Designing a minibinder against a cyanobacterial acyl carrier protein

The target is an acyl carrier protein from Cyanophyceae, a kind of protein that holds acyl chains during biosynthesis. The site is a largely helical surface with adjoining loops, where small and hydrophobic residues lie among acidic ones.

Target sequence: MTIQQVSTISLPDNATTDAGKQPLTNAEVQAWLISYLSELLEIDQSEIDVNVPFERYGLDSSAAIGLTGDLENLLGYELEPTILYDYPTIEVLSEQLVAA

Starting binder, 94 residues: SADKEAARRAILADFVRKLRRNRKEIIAFFRKVLKHLDEEELEELIELIQKIVESGDDVDEDELYKFFRQLMKILRDNKKKRRQFFKFLIRLDQ

The predicted pose of the binder on its target:
């Protein structure tokens, strides 16, 4: 059993974030991305692998750009709309985002 | 590197094709769902779509970024409408 609170993680949109604060850890960003993809693709979070490229999940351009828009709202700063293709896995993307 | 750049350009081209193919439906969505906008902001968004679709097969990244910035400015504090819009776009080519 994971500590991710499998019964309550269903609210990835606002669950742990204070927009504009930027106190998010790598783990928090990864959890948000996992929850986002799980909801978007309608699959269990356990089926999301942080090392699998976003492209392999079949995100079309609208989904990718929409995720980027929601992600910049989470982080409180602007992102390029194509950032998922510069940093194509959850692992690589989250490391880039918290390092900035 | 070169593979990432090609993939990036392909996704932008795909998005432009969606805008071109579905321009009227997208503008109707904006007028229906974003009716709380002032008229100037809505017209700017519509003008950006028109510029993007009129550039032919070439992707104008500057205009796409302007469109993305304007869209996020309008939708910044409205996650529900932001999600509604991108779900709408996803379904247009399904």
């Amino acid at each position: 059993m994971t500590i991710q609170q499998v019964s309550t993680i269903s609210l990835p949109d606002n669950a742990t974030t204070d927009a504009g604060k930027q106190p998010l850890t790598n783990a928090e960003v990864q959890a948000w991305l996992i929850s986002y993809l799980s909801e978007l693709l309608e699959i269990d979070q356990s089926e999301i692998d942080v090392n699998v490229p976003f492209e392999r999940y079949g995100l079309d351009s609208s989904a990718a750009i929409g995720l980027t828009g929601d992600l910049e709202n989470l982080l409180g700063y602007e992102l390029e709309p194509t950032i998922l293709y510069d940093y194509p896995t959850i692992e690589v993307l989250s490391e880039q985002l918290v390092a900035a | 590197s070169a593979d990432k750049e090609a993939a990036r350009r392909a996704i932008l081209a795909d998005f432009v094709r969606k805008l071109r193919r579905n321009r009227k439906e997208i503008i109707a969505f904006f007028r229906k769902v974003l009716k709380h906008l002032d008229e100037e902001e809505l017209e700017e968004l519509i003008e950006l779509i028109q510029k993007i679709v009129e550039s032919g097969d070439d992707v104008d990244e500057d205009e796409l970024y302007k469109f993305f910035r304007q869209l996020m400015k309008i939708l910044r504090d409205n996650k529900k409408k932001r999600r509604q819009f991108f779900k709408f776009l996803i379904r247009l080519d399904q």

All structures and binding effects described here are computed, not measured.

The binder's helix 1 lies against target Ser61, Thr82 and Tyr85, helix 3 against Ile65, Glu78 and Pro81, and helix 4 against Ser62, Gly66 and Asp70. Every substitution is made in the binder, on the current lead, which is initially the starting design.

Problem 1. What follows from changing Met72 to Asn in helix 3, with Lys79 to Pro and Ile90 to Arg in helix 4?

Solution. Predicted affinity is essentially unchanged, and the current lead stays. Asn72 rests on target Gly69 as methionine did, and position 79 has no steady contact either way. Ile90 sat against target Ser62 and Ala63, whereas Arg90 only grazes Leu40, Asp60 and Ser62. Elsewhere, binder Tyr65 gains a hydrogen bond to target Glu80 while binder Arg69 loses its salt bridge to Glu72, so gains and losses may cancel.

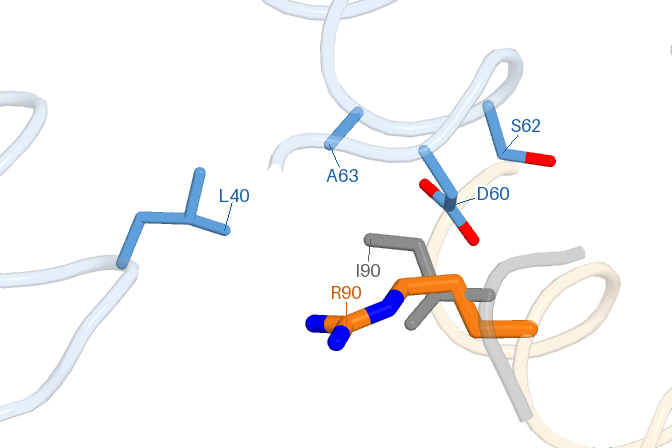
Ile90 to Arg near target Leu40, Asp60, Ser62 and Ala63, with the old side chain gray, the new one orange and target residues blue. Only one of the repeated predictions is pictured each time, with dashes for its possible hydrogen bonds; the description keeps to bonds found in a majority of the models.

Problem 2. How does the binder fare with Phe68 to Trp, Lys79 to Leu and Arg83 to Tyr?

Solution. Predicted affinity decreases sharply, and the variant cannot be placed reliably on the target. Phe68, in helix 3, lay among target Ile65, Thr68, Gly69, Glu72 and Pro81, where tryptophan may be too bulky. Tyrosine cannot reproduce the salt bridges from Arg83 to target Glu39 and Asp70. Lys79 had no steady partner, but no single substitution can be blamed.

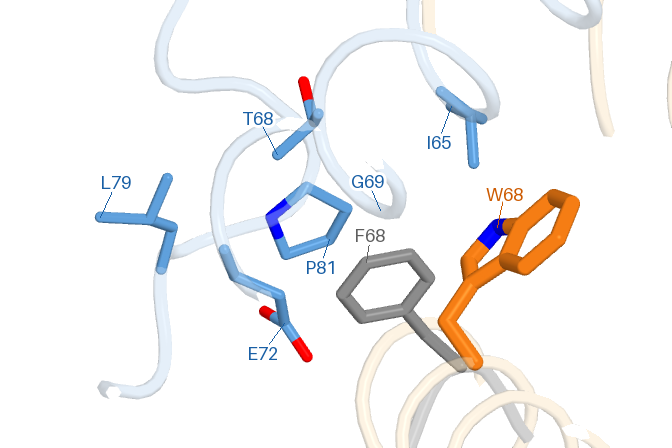
Phe68 to Trp, laid onto the earlier pose, with target Ile65, Gly69 and Pro81.

Problem 3. What happens with Phe15 to Met and Lys18 to Arg in helix 1, plus Phe86 to Trp in helix 4?

Solution. The trio is predicted to impair binding severely, leaving no dependable model of the complex. Phe15 covered target Ser61, Ser62 and Ile65, and Phe86 covered Ile65 and Gly66. Lys18 formed a salt bridge with target Asp60 and a hydrogen bond with Ser62. Each replacement keeps the general chemistry but alters shape, which suggests a close fit at one or more of these positions.

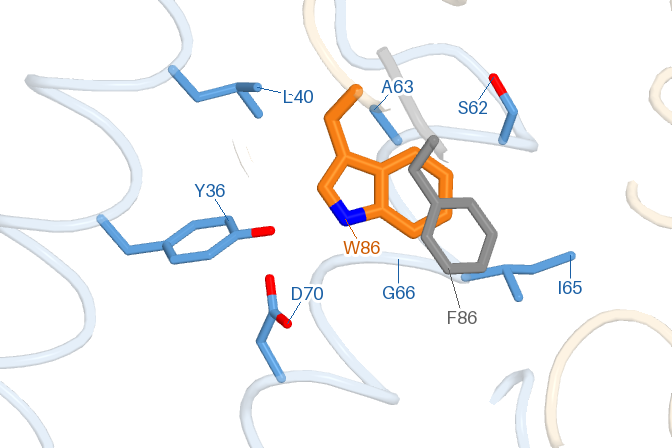
Phe86 to Trp beside target Ser62, Ile65 and Gly66.

Problem 4. What does Lys18 to Asp do alone?

Solution. It causes a large decrease in predicted affinity, and no convincing pose emerges. Aspartate puts a negative charge where lysine paired with target Asp60, and its shorter side chain may not reach Ser62. Attraction probably becomes repulsion.

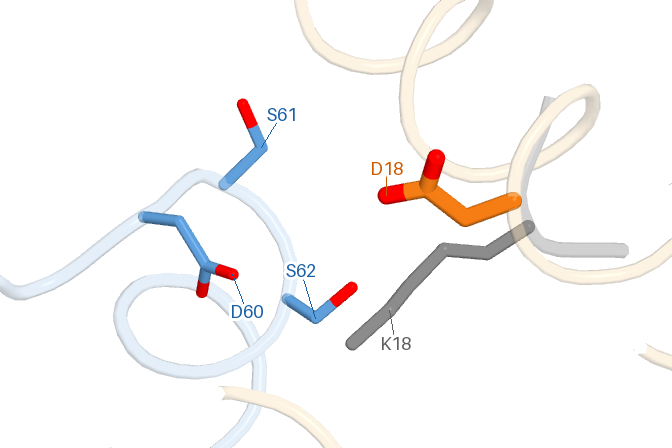
Lys18 to Asp with target Asp60, Ser61 and Ser62.

Problem 5. What is the effect of Arg8 to Val, Phe68 to Trp and Ile90 to Val?

Solution. Predicted affinity decreases steeply, with the binder's placement uncertain. The valines shorten side chains that leaned on the target, Arg8 of helix 1 on Thr82 and Ile90 on Ser62 and Ala63. Trp68 recurs from trial 2, which raises suspicion without isolating it.

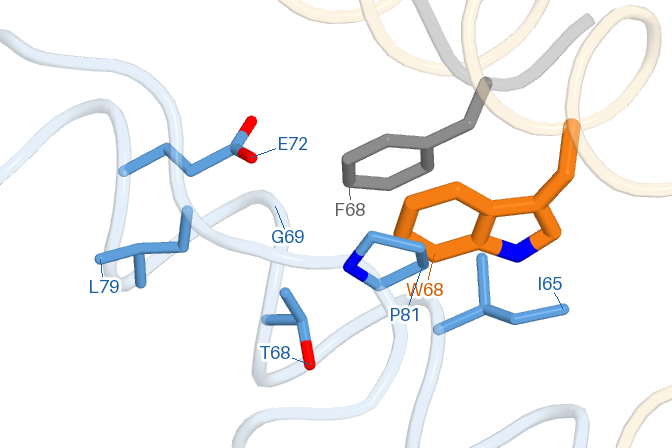
Phe68 to Trp among target Ile65, Thr68, Glu72 and Pro81.

Problem 6. How does the design respond to Tyr65 to Asp in helix 3?

Solution. This one substitution is predicted to impair binding greatly, and yields no trustworthy pose. The tyrosine lay against target Pro81, and aromatic rings make good partners for proline. Aspartate likely forfeits that packing while bringing negative charge near target Glu80.

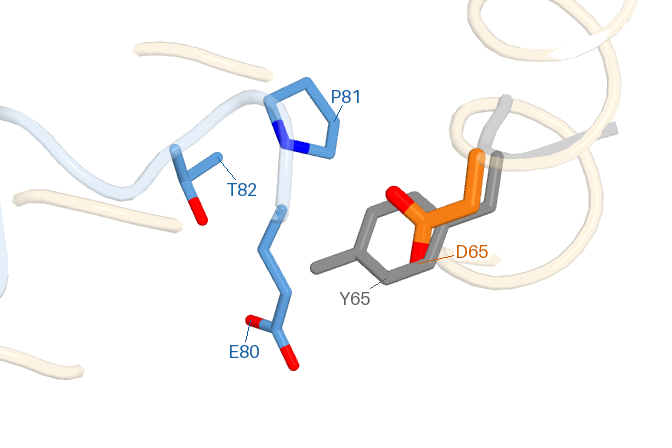
Tyr65 to Asp, laid onto the earlier pose, beside target Glu80, Pro81 and Thr82.

Problem 7. One turn along the helix, what comes of Arg69 to Trp?

Solution. Predicted affinity decreases heavily, and the complex is no longer modelled with confidence. Arg69 made salt bridges with target Glu72 and Glu78 and a hydrogen bond to the backbone of Leu79. A rigid, neutral ring seems a poor replacement for a flexible positive side chain on this acidic edge.

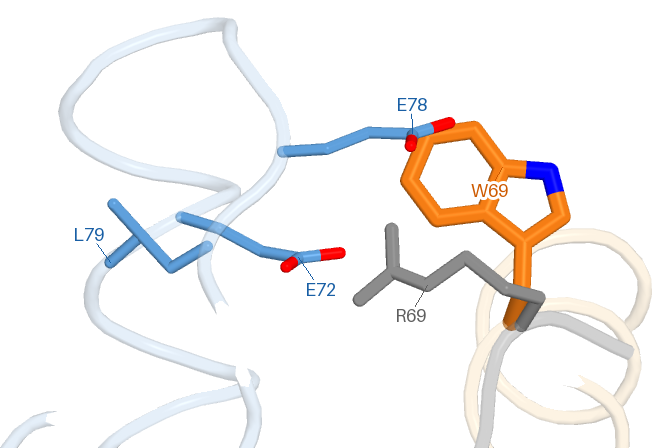
Arg69 to Trp, laid onto the earlier pose, with target Glu72, Glu78 and Leu79.

Problem 8. What does Phe86 to Asn do?

Solution. A large decrease in predicted affinity follows, without a credible pose. Phe86 lay over target Ile65 and Gly66, where glycine's lack of a side chain lets a flat ring approach the helix closely. Small, polar asparagine presumably leaves that surface poorly covered.

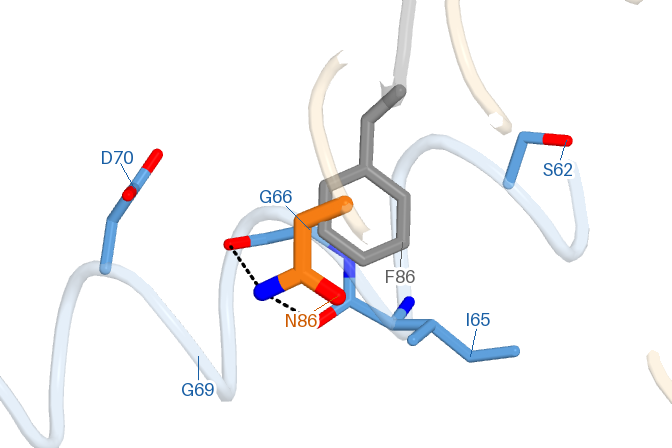
Phe86 to Asn facing target Ile65 and Gly66.

Problem 9. How do Ile11 to Gln, Lys18 to Asp and Arg82 to His work together?

Solution. They are predicted to impair binding badly, and no reliable pose is found. Ile11, in helix 1, nestled against target Ser61 and Tyr85. Arg82, in helix 4, lay along Asp70 and Asn73 and paired with the Asp70 charge, which mostly neutral histidine would struggle to do. Since Asp18 is very damaging alone, the other substitutions cannot be judged.

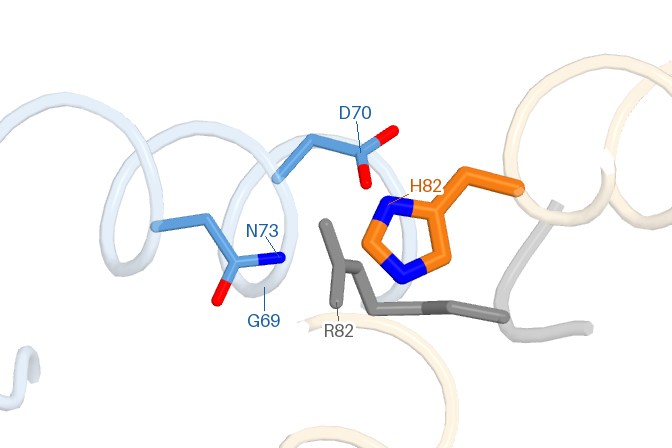
Arg82 to His near target Gly69, Asp70 and Asn73.

Problem 10. What results from Leu12 to Phe, Phe68 to Trp and Arg69 to Glu?

Solution. Predicted affinity decreases drastically, leaving the binding mode unresolved. Glu69 would face target Glu72 and Glu78 with the same charge as theirs, consistent with the need for a positive residue suggested by trial 7. Larger side chains also replace Leu12, which touched target Thr82, and Phe68, so crowding may contribute.

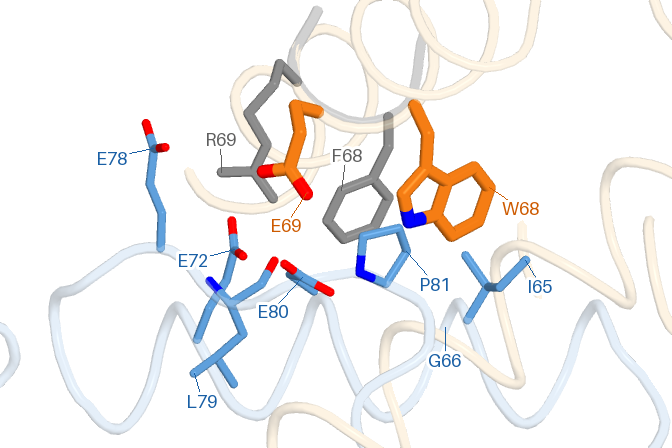
Phe68 to Trp and Arg69 to Glu, laid onto the earlier pose, with target Ile65, Glu72, Glu78 and Pro81.

Problem 11. What happens with Lys4 to Arg, Ile90 to Arg and Asp93 to Asn?

Solution. Predicted affinity increases, and this variant becomes the current lead. In helix 1, Lys4 hydrogen-bonded to the backbone of target Asp86, whereas Arg4 rests against that residue. Arg90 trades packing on target Ser62 and Ala63 for light contact with Leu40, Leu41, Gly58, Asp60 and Ser62. In the binder's terminal loop, Asn93 just reaches target Asp60, where aspartate had no steady contact. A more positive binder end plausibly suits this acidic neighbourhood, though Arg90 brought no net gain in the combination of trial 1.

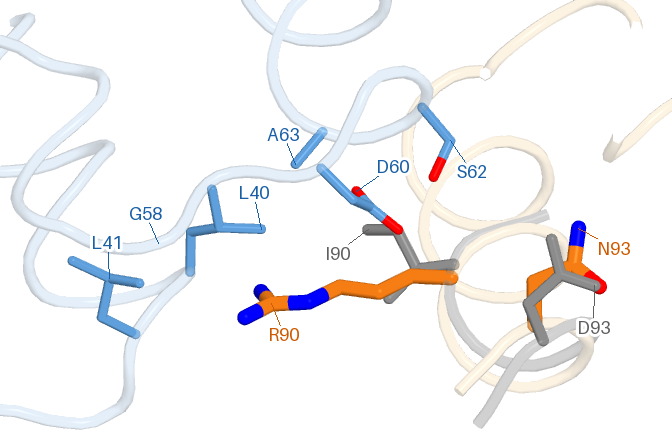
Ile90 to Arg and Asp93 to Asn around target Leu40, Asp60 and Ser62.

Problem 12. What is the effect of Phe68 to Tyr?

Solution. The substitution is predicted to improve binding, and joins the current lead. Phe68 touched target Ile65, Gly69 and Pro81 in the preceding lead, and Tyr68 keeps Ile65 and Pro81. No hydrogen bond from the added hydroxyl appears, so the contacts do not explain the gain.

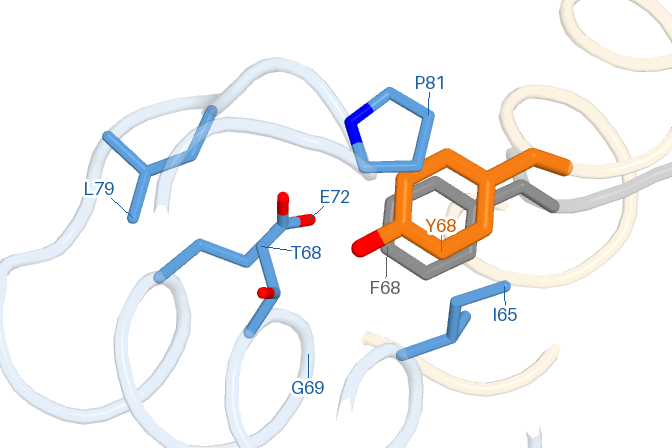
Phe68 to Tyr with target Ile65, Gly69 and Pro81.

Problem 13. How does the design fare with Arg76 to Lys, Arg83 to Met and Phe86 to Asn?

Solution. Predicted affinity decreases sharply, with no dependable pose. Arg76, in helix 3, had a backbone hydrogen bond to target Asn73, which lysine could in principle keep. Methionine cannot replace the salt bridge from Arg83 to target Asp70. Phe86 covered target Ser62, Ile65 and Gly66, and given trial 8, its loss could account for the whole result.

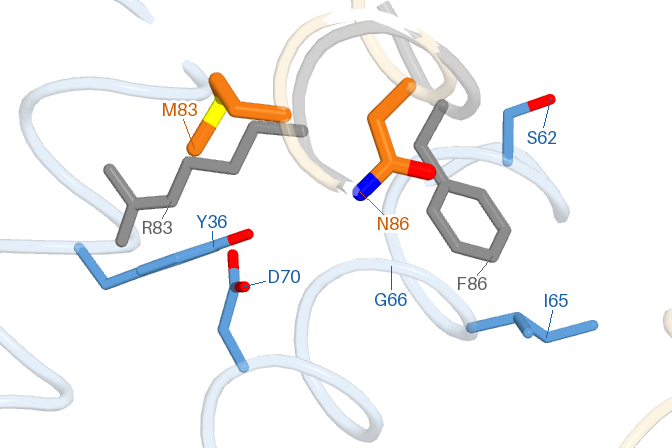
Phe86 to Asn and Arg83 to Met, laid onto the earlier pose, with target Tyr36, Ile65, Gly66 and Asp70.

Problem 14. What follows from Arg8 to Tyr, Asp14 to Leu and Tyr65 to Arg?

Solution. The set is predicted to impair binding severely, and the binder's position becomes uncertain. Asp14, in helix 1, hydrogen-bonded to the side chain and backbone of target Ser61, which leucine's side chain cannot do. The ring on target Pro81 is removed, as in trial 6, and a stiff ring replaces Arg8 beside target Thr82. Any of these could matter.

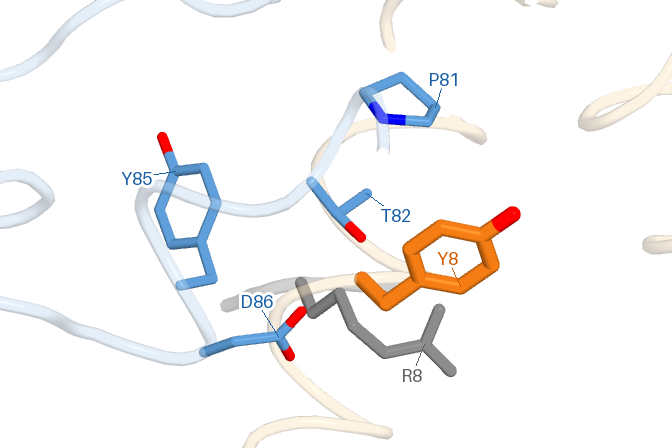
Arg8 to Tyr, laid onto the earlier pose, near target Thr82, Tyr85 and Asp86.

Problem 15. What comes of Ile11 to Val, Tyr68 to Ile and Met72 to Asn?

Solution. Predicted affinity increases, and the current lead takes all three. Their partners on the target stay the same: Val11 meets Ser61 and Tyr85, Ile68 meets Ile65 and Pro81, and Asn72 brushes Gly69 and Glu72. Elsewhere, binder Phe15 gains contact with target Ser62, and binder Arg82 leaves Asn73 to lie on Gly69 and hydrogen-bond to the Gly66 backbone. Binder Arg69 loses its bridge to Glu72, and Arg76 its bond to Asn73. Smaller side chains may let the helices settle more favorably, but credit belongs to the group.

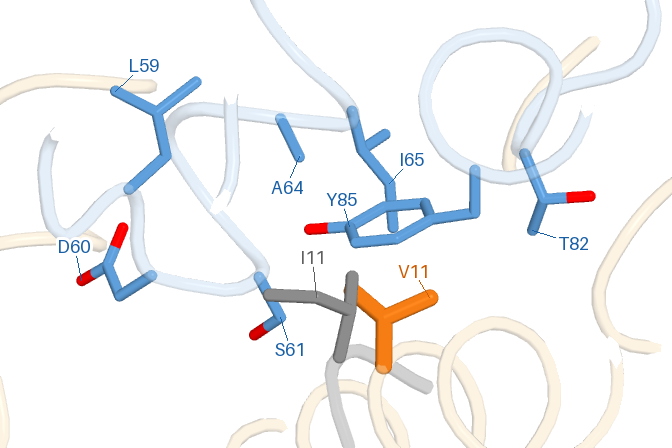
Ile11 to Val beside target Ser61 and Tyr85.

Problem 16. What does Leu71 to Arg do in helix 3?

Solution. It is predicted to impair binding greatly, and the current lead stays. Leu71 had no steady target contact, while Arg71 hydrogen-bonds to the side chain and backbone of target Ser62. However, the pose shifts, and binder Val11, Asp14 and Phe15 all lose their packing on target Ser61. That seems to outweigh the new bonds, including salt bridges from binder Arg8 to Glu80 and Arg69 to Glu72. Leucine may also have supported the binder's core.

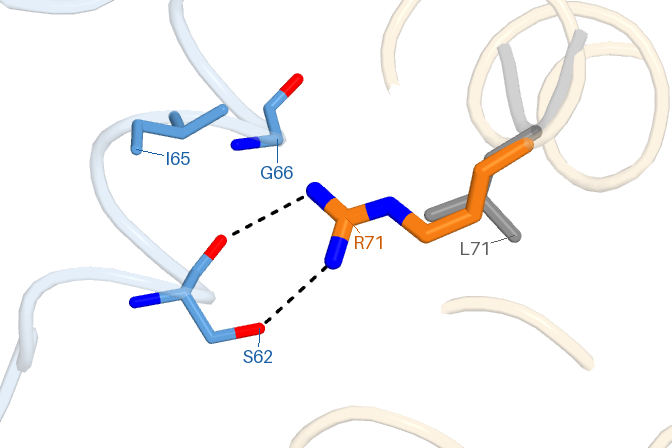
Leu71 to Arg, with the old binder laid onto the new pose, near target Ser62, Ile65 and Gly66.

The best design is that of trial 15, carrying Arg4, Val11, Ile68, Asn72, Arg90 and Asn93. Its predicted affinity is far above that of the start, and its interface is modelled with confidence.

Final binder: SADREAARRAVLADFVRKLRRNRKEIIAFFRKVLKHLDEEELEELIELIQKIVESGDDVDEDELYKFIRQLNKILRDNKKKRRQFFKFLRRLNQ

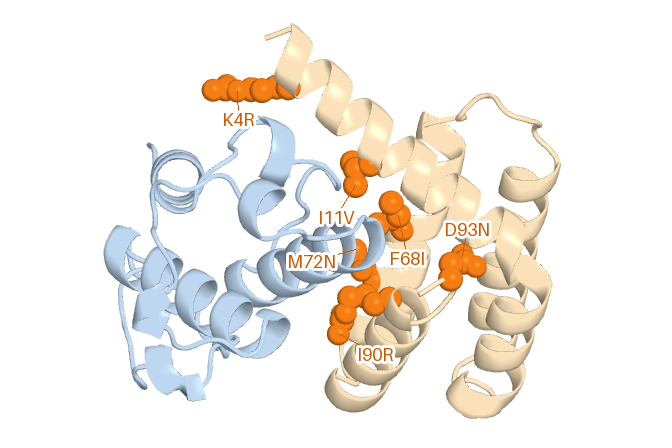
The final complex, with the target pale blue, the binder pale orange and side chains that differ from the start as orange spheres.

The predictions favor a hydrophobic centre. Binder Phe15 and Phe86 cover target Ile65 and its small neighbours, Tyr65 lies on Pro81, and position 68 spans Ile65 and Pro81 with tyrosine or isoleucine. Around them, binder Val11 meets Ser61 and Tyr85, Arg8 and Leu12 meet Thr82, Leu89 meets Ser62, and Arg90 settles on Leu40 and Ala63. Binder Asp14 supplies a hydrogen bond to Ser61.

At the acidic rim, the predictions favor positive side chains: binder Lys18 for target Asp60, Arg69 for Glu78, Arg82 for Asp70 and Arg83 for Glu39. They disfavor an acid at binder position 18, losing the arginine at 69, small polar replacements for the rings at 65 and 86, and an arginine at 71 that disturbs the packing on Ser61. Tryptophan at 68 is also suspect, although it appears only alongside other substitutions.